The surface this nanobody covers has two main parts: a group of strands and loops that mixes glutamates with aromatic side chains, and a helix that presents methionines and leucine alongside more glutamates. It belongs to a bacterial Cupin 2 conserved barrel domain-containing protein.

Target sequence: MAKIGKAAAAQHEEAPGFEGHYGEAGGYTIGFESYSEDQDPAPLFKGLPNDRCQCPHWGVVLKGRLIYRYGDGSQDVIEAGEAYYAPPDHTPVFTAGTEVVEFSPSADLATTMQVVMENLEAMGTSM

Starting nanobody: EVQLLESGGGEVQPGGSLRLSCAASGFTFSSSLMSWYRQAPGKQREWVSVIFTLDFTAYAESVKGRFTISRDNAKNTLYLQMSSLRAEDTAVYYCVRRRVSPRGATVDDTRYWGQGTLVTVKP

Predicted structure:
Amino acid sequence: MAKIGKAAAAQHEEAPGFEGHYGEAGGYTIGFESYSEDQDPAPLFKGLPNDRCQCPHWGVVLKGRLIYRYGDGSQDVIEAGEAYYAPPDHTPVFTAGTEVVEFSPSADLATTMQVVMENLEAMGTSM
Amino acid sequence: EVQLLESGGGEVQPGGSLRLSCAASGFTFSSSLMSWYRQAPGKQREWVSVIFTLDFTAYAESVKGRFTISRDNAKNTLYLQMSSLRAEDTAVYYCVRRRVSPRGATVDDTRYWGQGTLVTVKP
């Protein structure tokens, strides 16, 4: 049996308002993410089917709250201490003070992340 | 202060290969989103490739399948392995650090550019 804690995670990402620690096990990416500012990633999903993330996620909110909005207009608000499943076709909303651990199939996540990274580069590029 | 020093450019025949390196200092390299850009003579700078944690990578369509971005966090070095080079790949290549999160953090999108290294693919 493998375990991954925040301190032992192989990868670390920092940006203003965000800190993430990531590891992989069993074909899943495991992310420990902390948000100190509100984040709205919806613009970064443009180009994915329905302009929403198609990667399913499983996780637990450790602090704060996490919102997942779905294609049918419904949403889940997940409070600290709650486990969740976010099916395909969703957009997350992150609020300041939120900490989560989230599990994603690595191949599906990579597809979403490719589009997100392309959009990040396009948004900040001035040629 | 952030420093990015590219190397490995040079002249190469069509179909050839080169490996570019970018030595980084003045910031936490292992947790930074790193990119390659290029500027051909008379053209605007264009994005080539980006790497983020856990081998998440993306490539401009014009280089997919031919270029590979990678990093060595122990050496604070970013790489671009270029193969099957074509005349249109002739450009100055720049190493770029971005201060953004792939989760959409947009508070500070400051870019730090290296001085560039010239790649010339001979006709």
């Amino acid at each position: 049996m493998a375990k991954i804690g925040k301190a032992a995670a192989a990868q670390h990402e920092e940006a203003p308002g965000f800190e993430g620690h990531y590891g992989e096990a069993g074909g899943y990416t495991i992310g420990f993410e902390s948000y100190s500012e509100d984040q709205d990633p919806a613009p970064l999903f443009k180009g994915l089917p329905n302009d929403r993330c198609q990667c399913p996620h499983w996780g637990v909110v450790l602090k704060g709250r996490l919102i997942y909005r779905y294609g049918d207009g419904s949403q889940d608000v997940i409070e600290a201490g709650e486990a969740y499943y976010a099916p395909p076709d969703h957009t997350p909303v992150f609020t300041a003070g939120t900490e989560v651990v989230e599990f994603s199939p690595s191949a599906d996540l990579a597809t979403t992340m490719q589009v997100v990274m392309e959009n990040l580069e396009a948004m900040g590029t001035s040629m | 202060e952030v420093q990015l020093l590219e190397s490995g450019g040079g002249e190469v025949q069509p179909g050839g290969s080169l490996r570019l390196s970018c030595a980084a200092s003045g910031f936490t390299f292992s947790s930074s989103l790193m990119s390659w850009y290029r500027q051909a003579p008379g053209k605007q700078r264009e994005w080539v490739s980006v790497i983020f944690t856990l081998d998440f990578t993306a490539y401009a369509e014009s280089v997919k399948g031919r270029f590979t971005i990678s990093r060595d966090n122990a050496k604070n070095t970013l790489y671009l392995q270029m193969s099957s080079l074509r005349a249109e790949d002739t450009a100055v290549y720049y190493c770029v650090r971005r201060r953004v999160s792939p989760r959409g953090a947009t508070v500070d999108d400051t870019r730090y550019w290296g001085q560039g290294t010239l790649v010339t693919v001979k006709p």

Residues are numbered sequentially along each chain, not by an antibody scheme. All structures and binding changes here come from computer prediction, and none has been measured in the lab.

At the start, the binder's CDR1 rests on target H12 and E13. CDR2 spans strands and helix, setting F52 against target E13 and M117, L54 against Q11 and Y22, and F56 against L109, A110 and M113. Binder S35, Y37 and R98 converge on target E121, while R103 in CDR3 forms salt bridges with target E33 and E102. Each step mutates the working design, meaning the best one so far.

Step 1 is S35M+P102N, and computed binding goes down sharply. Binder S35 normally hydrogen-bonds to target E121, and P102 rests on target M113. The variant cannot be placed reliably, so its contacts are unknown. Losing the hydroxyl or the proline's stiffening of CDR3 could each be responsible.

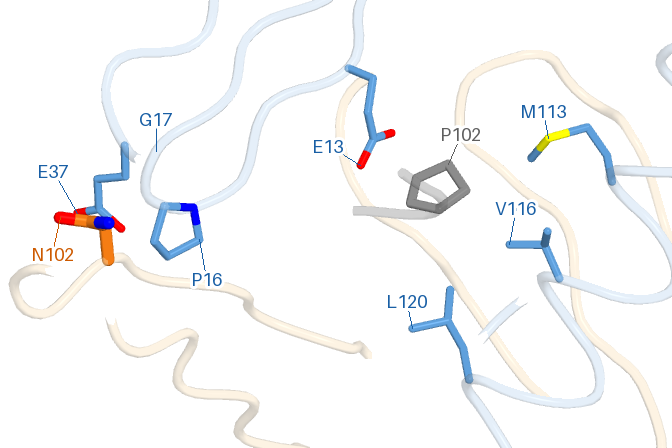
P102N overlaid on the earlier pose near target M113, V116 and L120, with the old side chain gray, the new one orange and target residues blue. These views use one predicted model apiece and draw its polar contacts as dashes; a bond that most other predictions lack is treated as absent in the text.

Step 2, L54S+A58K+A105S, also takes computed binding far down. Serine offers little of the nonpolar surface that L54 lays against target Q11 and Y22, whereas the two alanines only graze the target. That makes L54S a suspect, but lysine might also crowd the helix, and there is no dependable pose to decide.

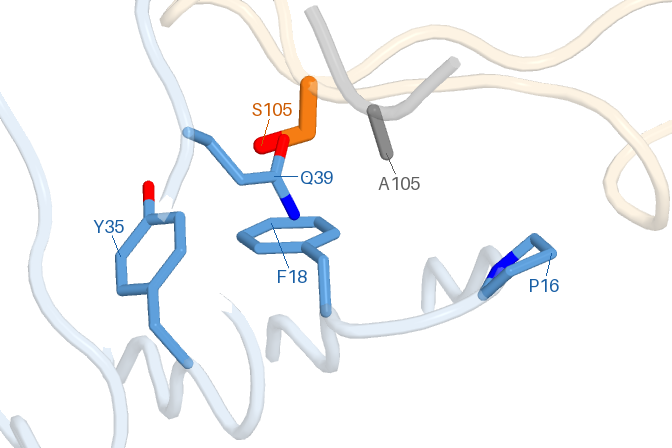
A105S with target P16, F18, Y35 and Q39.

With S31Y+R103K in step 3, computed binding falls steeply. Tyrosine adds bulk beside target H12 and E13. Lysine keeps the charge that suits target E33 and E102 but lacks arginine's flat, multiply hydrogen-bonding head. The resulting complex is too uncertain to separate these effects.

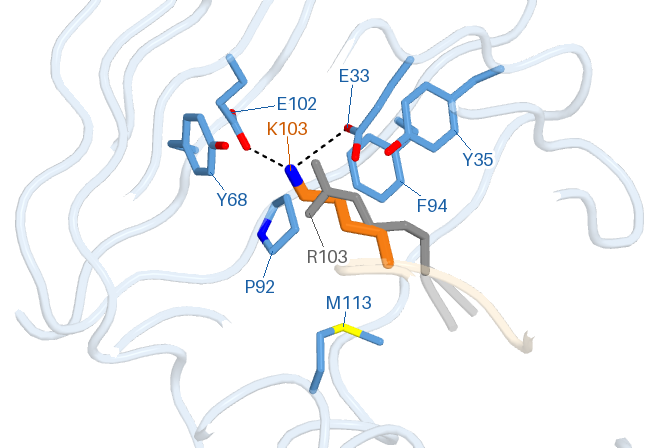
R103K among target E33, Y35, F94 and E102.

Step 4 makes F52T+L54A+D108F, for a large drop in computed binding. Two CDR2 side chains that cover target Q11, E13, Y22 and M117 shrink together, and a ring replaces an aspartate that skims target P16. Lost packing is a plausible cause, though no trustworthy pose emerges.

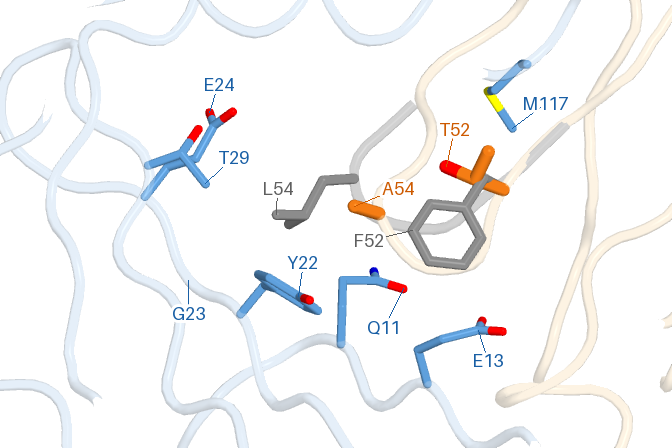
F52T+L54A overlaid on the earlier pose, with target Q11, E13, Y22 and M117.

In step 5, S35R+G104Y sends computed binding far down. Arginine might seem a natural partner for target E121, but it may not fit where a serine sits. Tyrosine likewise replaces a tiny, flexible glycine near target Q39 and L44. With the variant's placement unresolved, crowding remains a guess.

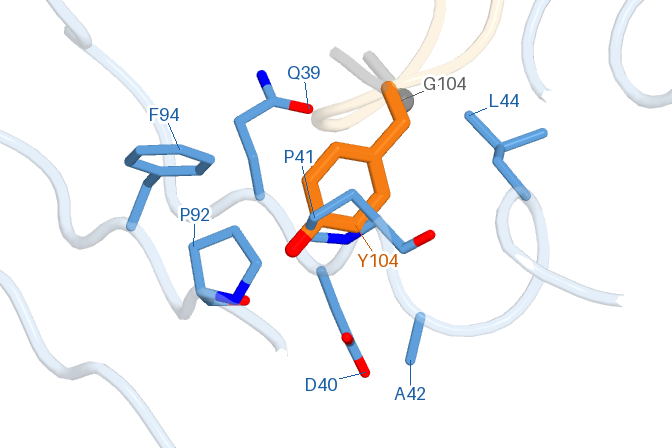
G104Y overlaid on the earlier pose near target Q39, P41 and L44.

Step 6 is P102D alone, and computed binding goes down heavily. Proline restrains the CDR3 backbone and gives target M113 a nonpolar neighbour. Aspartate does neither, and it brings negative charge to an acidic surface, which may be why the prediction finds no convincing arrangement. The starting nanobody is still the working design.

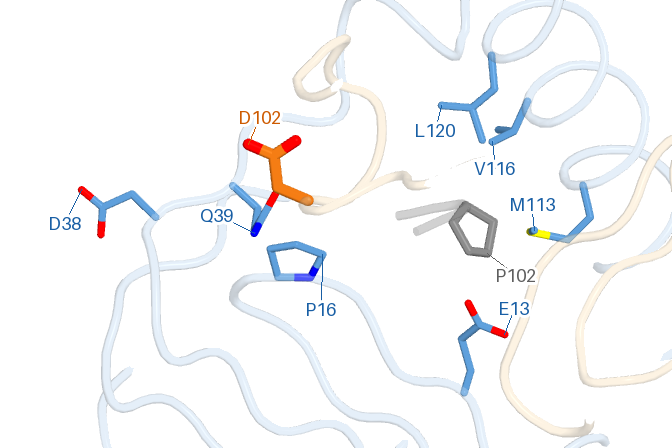
P102D overlaid on the earlier pose near target E13, M113 and V116.

Step 7 makes F52N+F56V, and computed binding goes up by a large margin. Binder N52 gives up target E13 but stays on M117. V56 leaves target L109, keeps A110 and M113, and adds Q114 and M117. Nearby, binder L54 reaches target M113 and binder A58 reaches target E118. Smaller side chains seem to let CDR2 settle against the helix, although neither mutation can be credited alone. Both enter the working design.

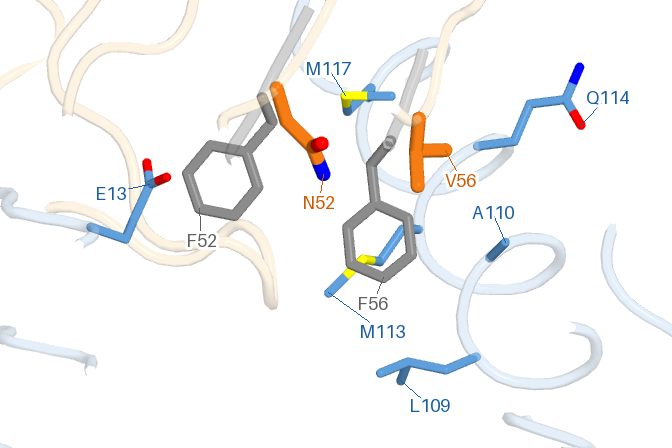
F52N+F56V with target E13, A110, M113, Q114 and M117.

After D109Y in step 8, computed binding goes up again. The aspartate hardly reaches target M127, whereas the tyrosine lies against target L120 and M123, probably shielding a hydrophobic stretch of helix. Binder V107 also gains a backbone hydrogen bond with target P16. Y109 is carried forward.

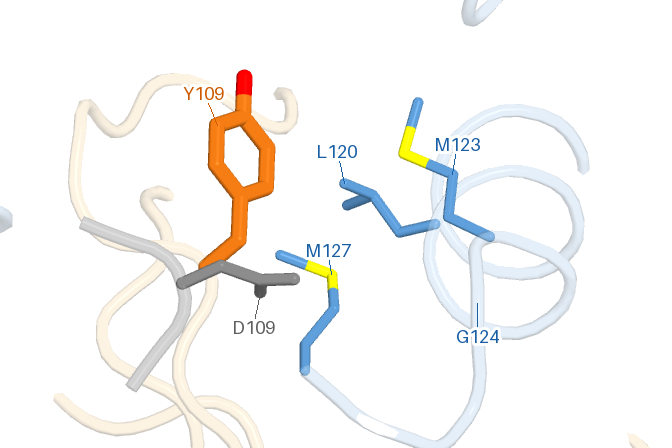
D109Y beside target L120, M123, G124 and M127.

Step 9, D108R, lowers computed binding greatly. The arginine trades contact with target P16 for a salt bridge to target E37. Meanwhile binder R98 loses its hydrogen bond to the backbone of target L120, and binder R99 and A105 leave target P16 and F18, respectively. One new charge pair apparently cannot pay for unsettling the rest of the loop.

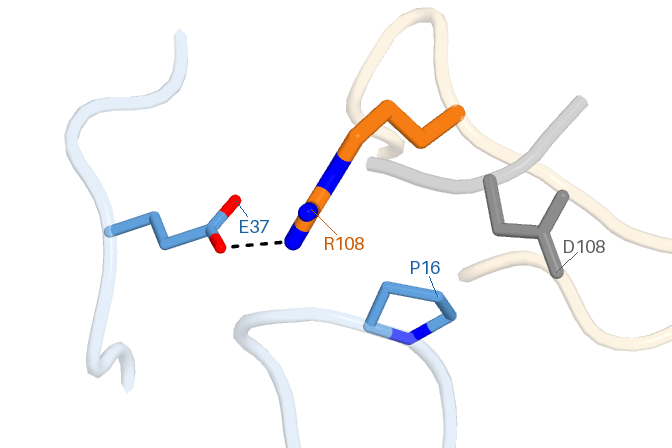
D108R with target P16 and E37.

Step 10 combines T53V+R99D+D108R, and computed binding goes far down. V53 still touches target E13 but cannot make threonine's hydrogen bond to it. D99 stays on target P16 with the charge reversed, while R108 leaves P16 and finds no lasting partner. Since D108R is harmful alone, this says little about the other two.

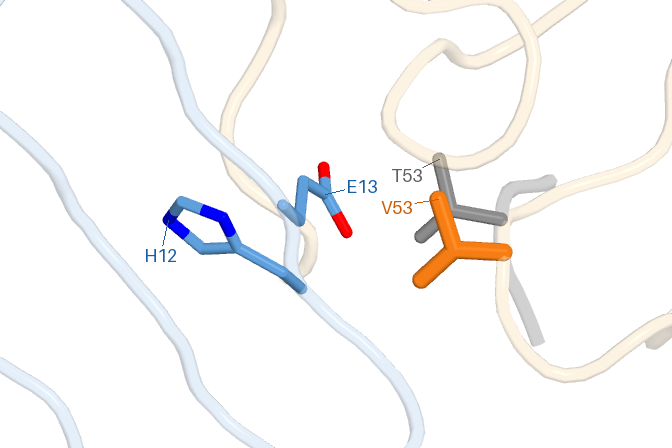
T53V beside target H12 and E13.

Step 11 isolates R99D, which is enough to bring computed binding down sharply. Arginine lies against target P16, while aspartate only brushes E14, A15 and P16. The backbone hydrogen bonds from binder T106 to target Q39 and from binder V107 to target P16 also disappear. Repulsion from target E14 may help push the loop away.

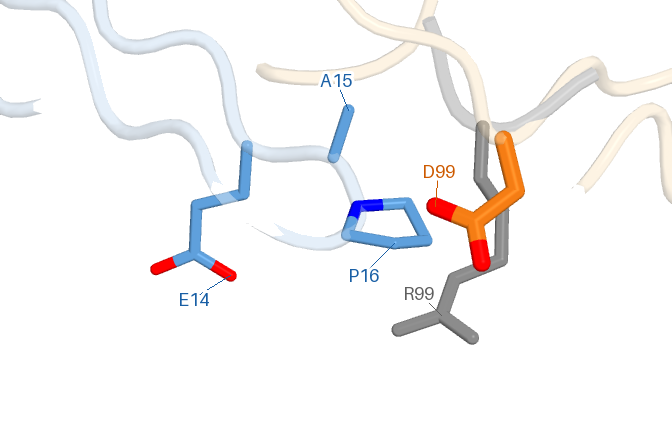
R99D near target E14, A15 and P16.

For T53H+R98D in step 12, the result is a steep fall in computed binding. Binder R98 forms a salt bridge with target E121 and a hydrogen bond to the backbone of L120; aspartate instead sets one negative charge beside another. H53 exchanges target E13 for Q11, and the binder shifts. Repulsion is a likely cause, though histidine may contribute.

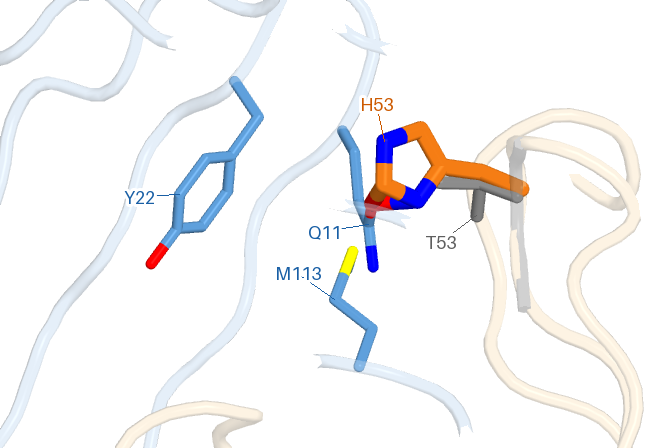
T53H near target Q11, Y22 and M113, with the old binder overlaid on the new pose.

Step 13 is R99L+R103Y+Y109G, and computed binding goes down a long way. L99 loses hold of target P16, and G109 gives up target L120 and M123. Y103 finds nonpolar partners in target P41, F45 and F94 but forfeits the salt bridges to E33 and E102. The new packing evidently does not offset the combined losses.

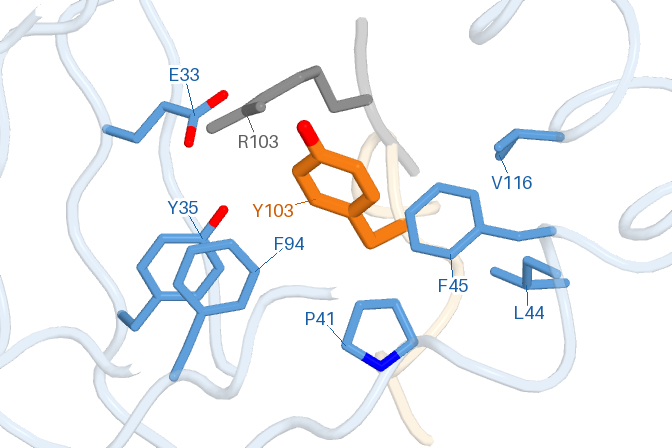
R103Y near target E33, P41, F45 and F94, with the old binder overlaid on the new pose.

Step 14, R99A+A105E+T106Y, cuts computed binding severely. In the working design, R99 touches target P16, A105 fits against target F18 and Q39, and the backbone of T106 bonds to that same Q39. Added charge and bulk may spoil this close fit, but the variant has no reliable pose to inspect.

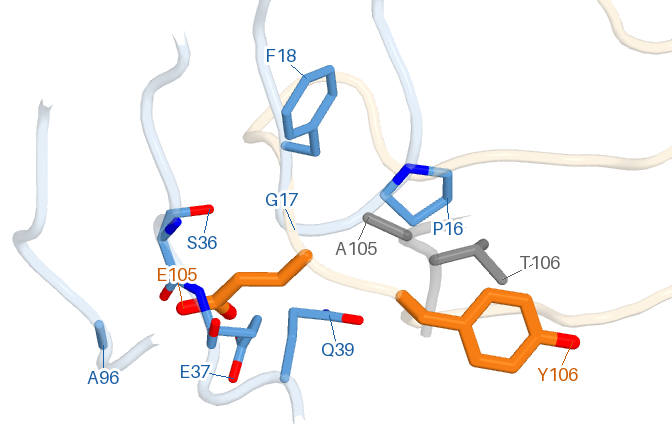
A105E+T106Y overlaid on the earlier pose near target F18, E37 and Q39.

With A105P in step 15, computed binding goes down strongly. The side chain moves from target F18 and Q39 to P41 and L44, and binder T106 and V107 lose their backbone hydrogen bonds to the target. Proline's restricted backbone probably redirects this part of CDR3.

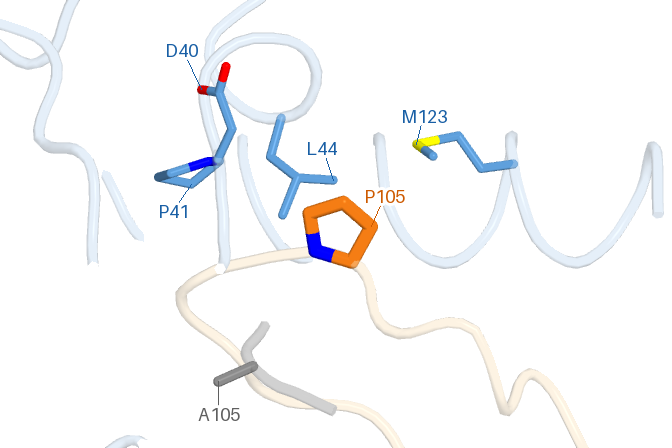
A105P near target D40, P41 and L44, with the old binder overlaid on the new pose.

Step 16 makes T53V+D108S+Y109D, and computed binding goes up. V53 keeps touching target E13 without the hydrogen bond, S108 stays on target P16, and the restored D109 leaves target L120 and M123 to skim G124. These local changes do not explain the gain. Elsewhere, binder S31 gains a backbone hydrogen bond with target E14, S101 bonds to target Q39, and P102 meets target F18, although S35 loses its bond to target E121. The loops may simply sit better overall. All three mutations join the working design, with the credit undivided.

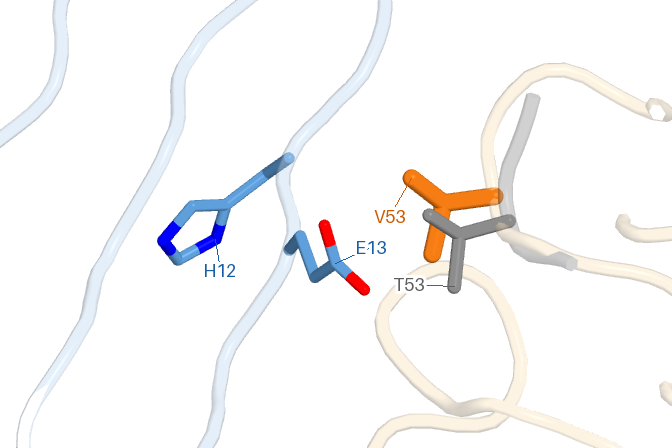
T53V with target H12 and E13.

Step 17, R99Y, leaves computed binding about level. Tyrosine preserves the contact with target P16 and adds A15. Taken with R99D, this suggests that binder position 99 needs packing surface more than positive charge. The working design keeps R99.

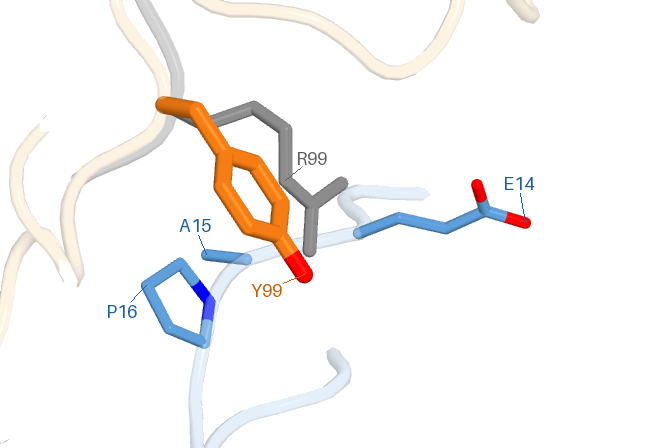
R99Y beside target E14, A15 and P16.

Step 18 is S31Y alone, and computed binding goes down sharply. Binder S31 hydrogen-bonds to the backbone of target H12 and pairs backbone to backbone with E14. Tyrosine rests on H12 but makes neither bond, so its bulk probably holds CDR1 off the strand.

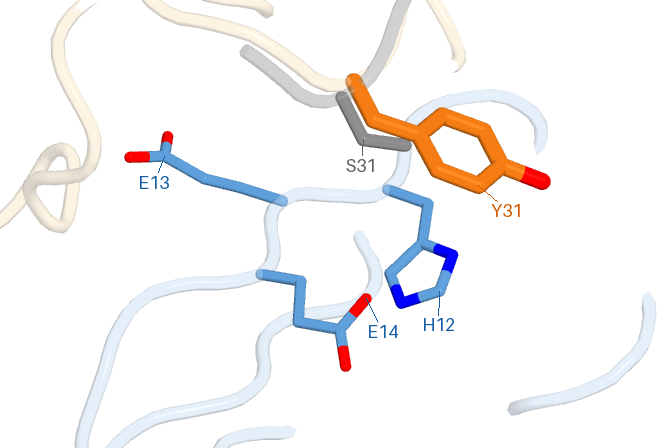
S31Y with target H12, E13 and E14.

The best design overall is the one from step 16. It differs from the start by F52N+T53V+F56V+D108S, its computed binding is far higher, and its interface is predicted with confidence.

Final nanobody: EVQLLESGGGEVQPGGSLRLSCAASGFTFSSSLMSWYRQAPGKQREWVSVINVLDVTAYAESVKGRFTISRDNAKNTLYLQMSSLRAEDTAVYYCVRRRVSPRGATVSDTRYWGQGTLVTVKP

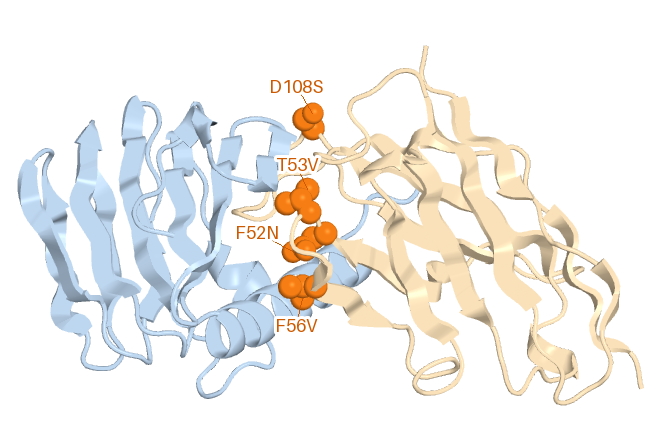
The whole final complex, with the target pale blue, the binder pale orange and side chains that differ from the start as orange spheres.

Along the target's helix, the predictions favor modestly sized side chains. Binder V50, N52, L54 and V56 together cover target A110, M113, Q114 and M117, and the asparagine and valine pair does better than two phenylalanines. Target E121 is best met by hydrogen-bond donors and positive charge, here binder Y37, R98 and R111, with V100 covering the adjacent target L120. A tyrosine at binder position 109 helps in one setting but is dispensable.

On the strands and loops, the predictions favor a small serine at binder position 31, close to the backbone of target H12 and E14. They also favor keeping binder P102 against target F18, and binder R103, which pairs with target E33 and hydrogen-bonds to target Y22 and Y35. Over target P16, binder position 99 accepts arginine or tyrosine, while 108 suits a short polar residue.

The clearest things to avoid in the binder are aspartate at 99 or 102, tyrosine at 31, proline at 105 and arginine at 108, each of which sharply lowers computed binding alone. An acid facing target E121 is probably harmful too. Against this surface, a new side-chain contact is seldom predicted to be worth the backbone hydrogen bonds it displaces.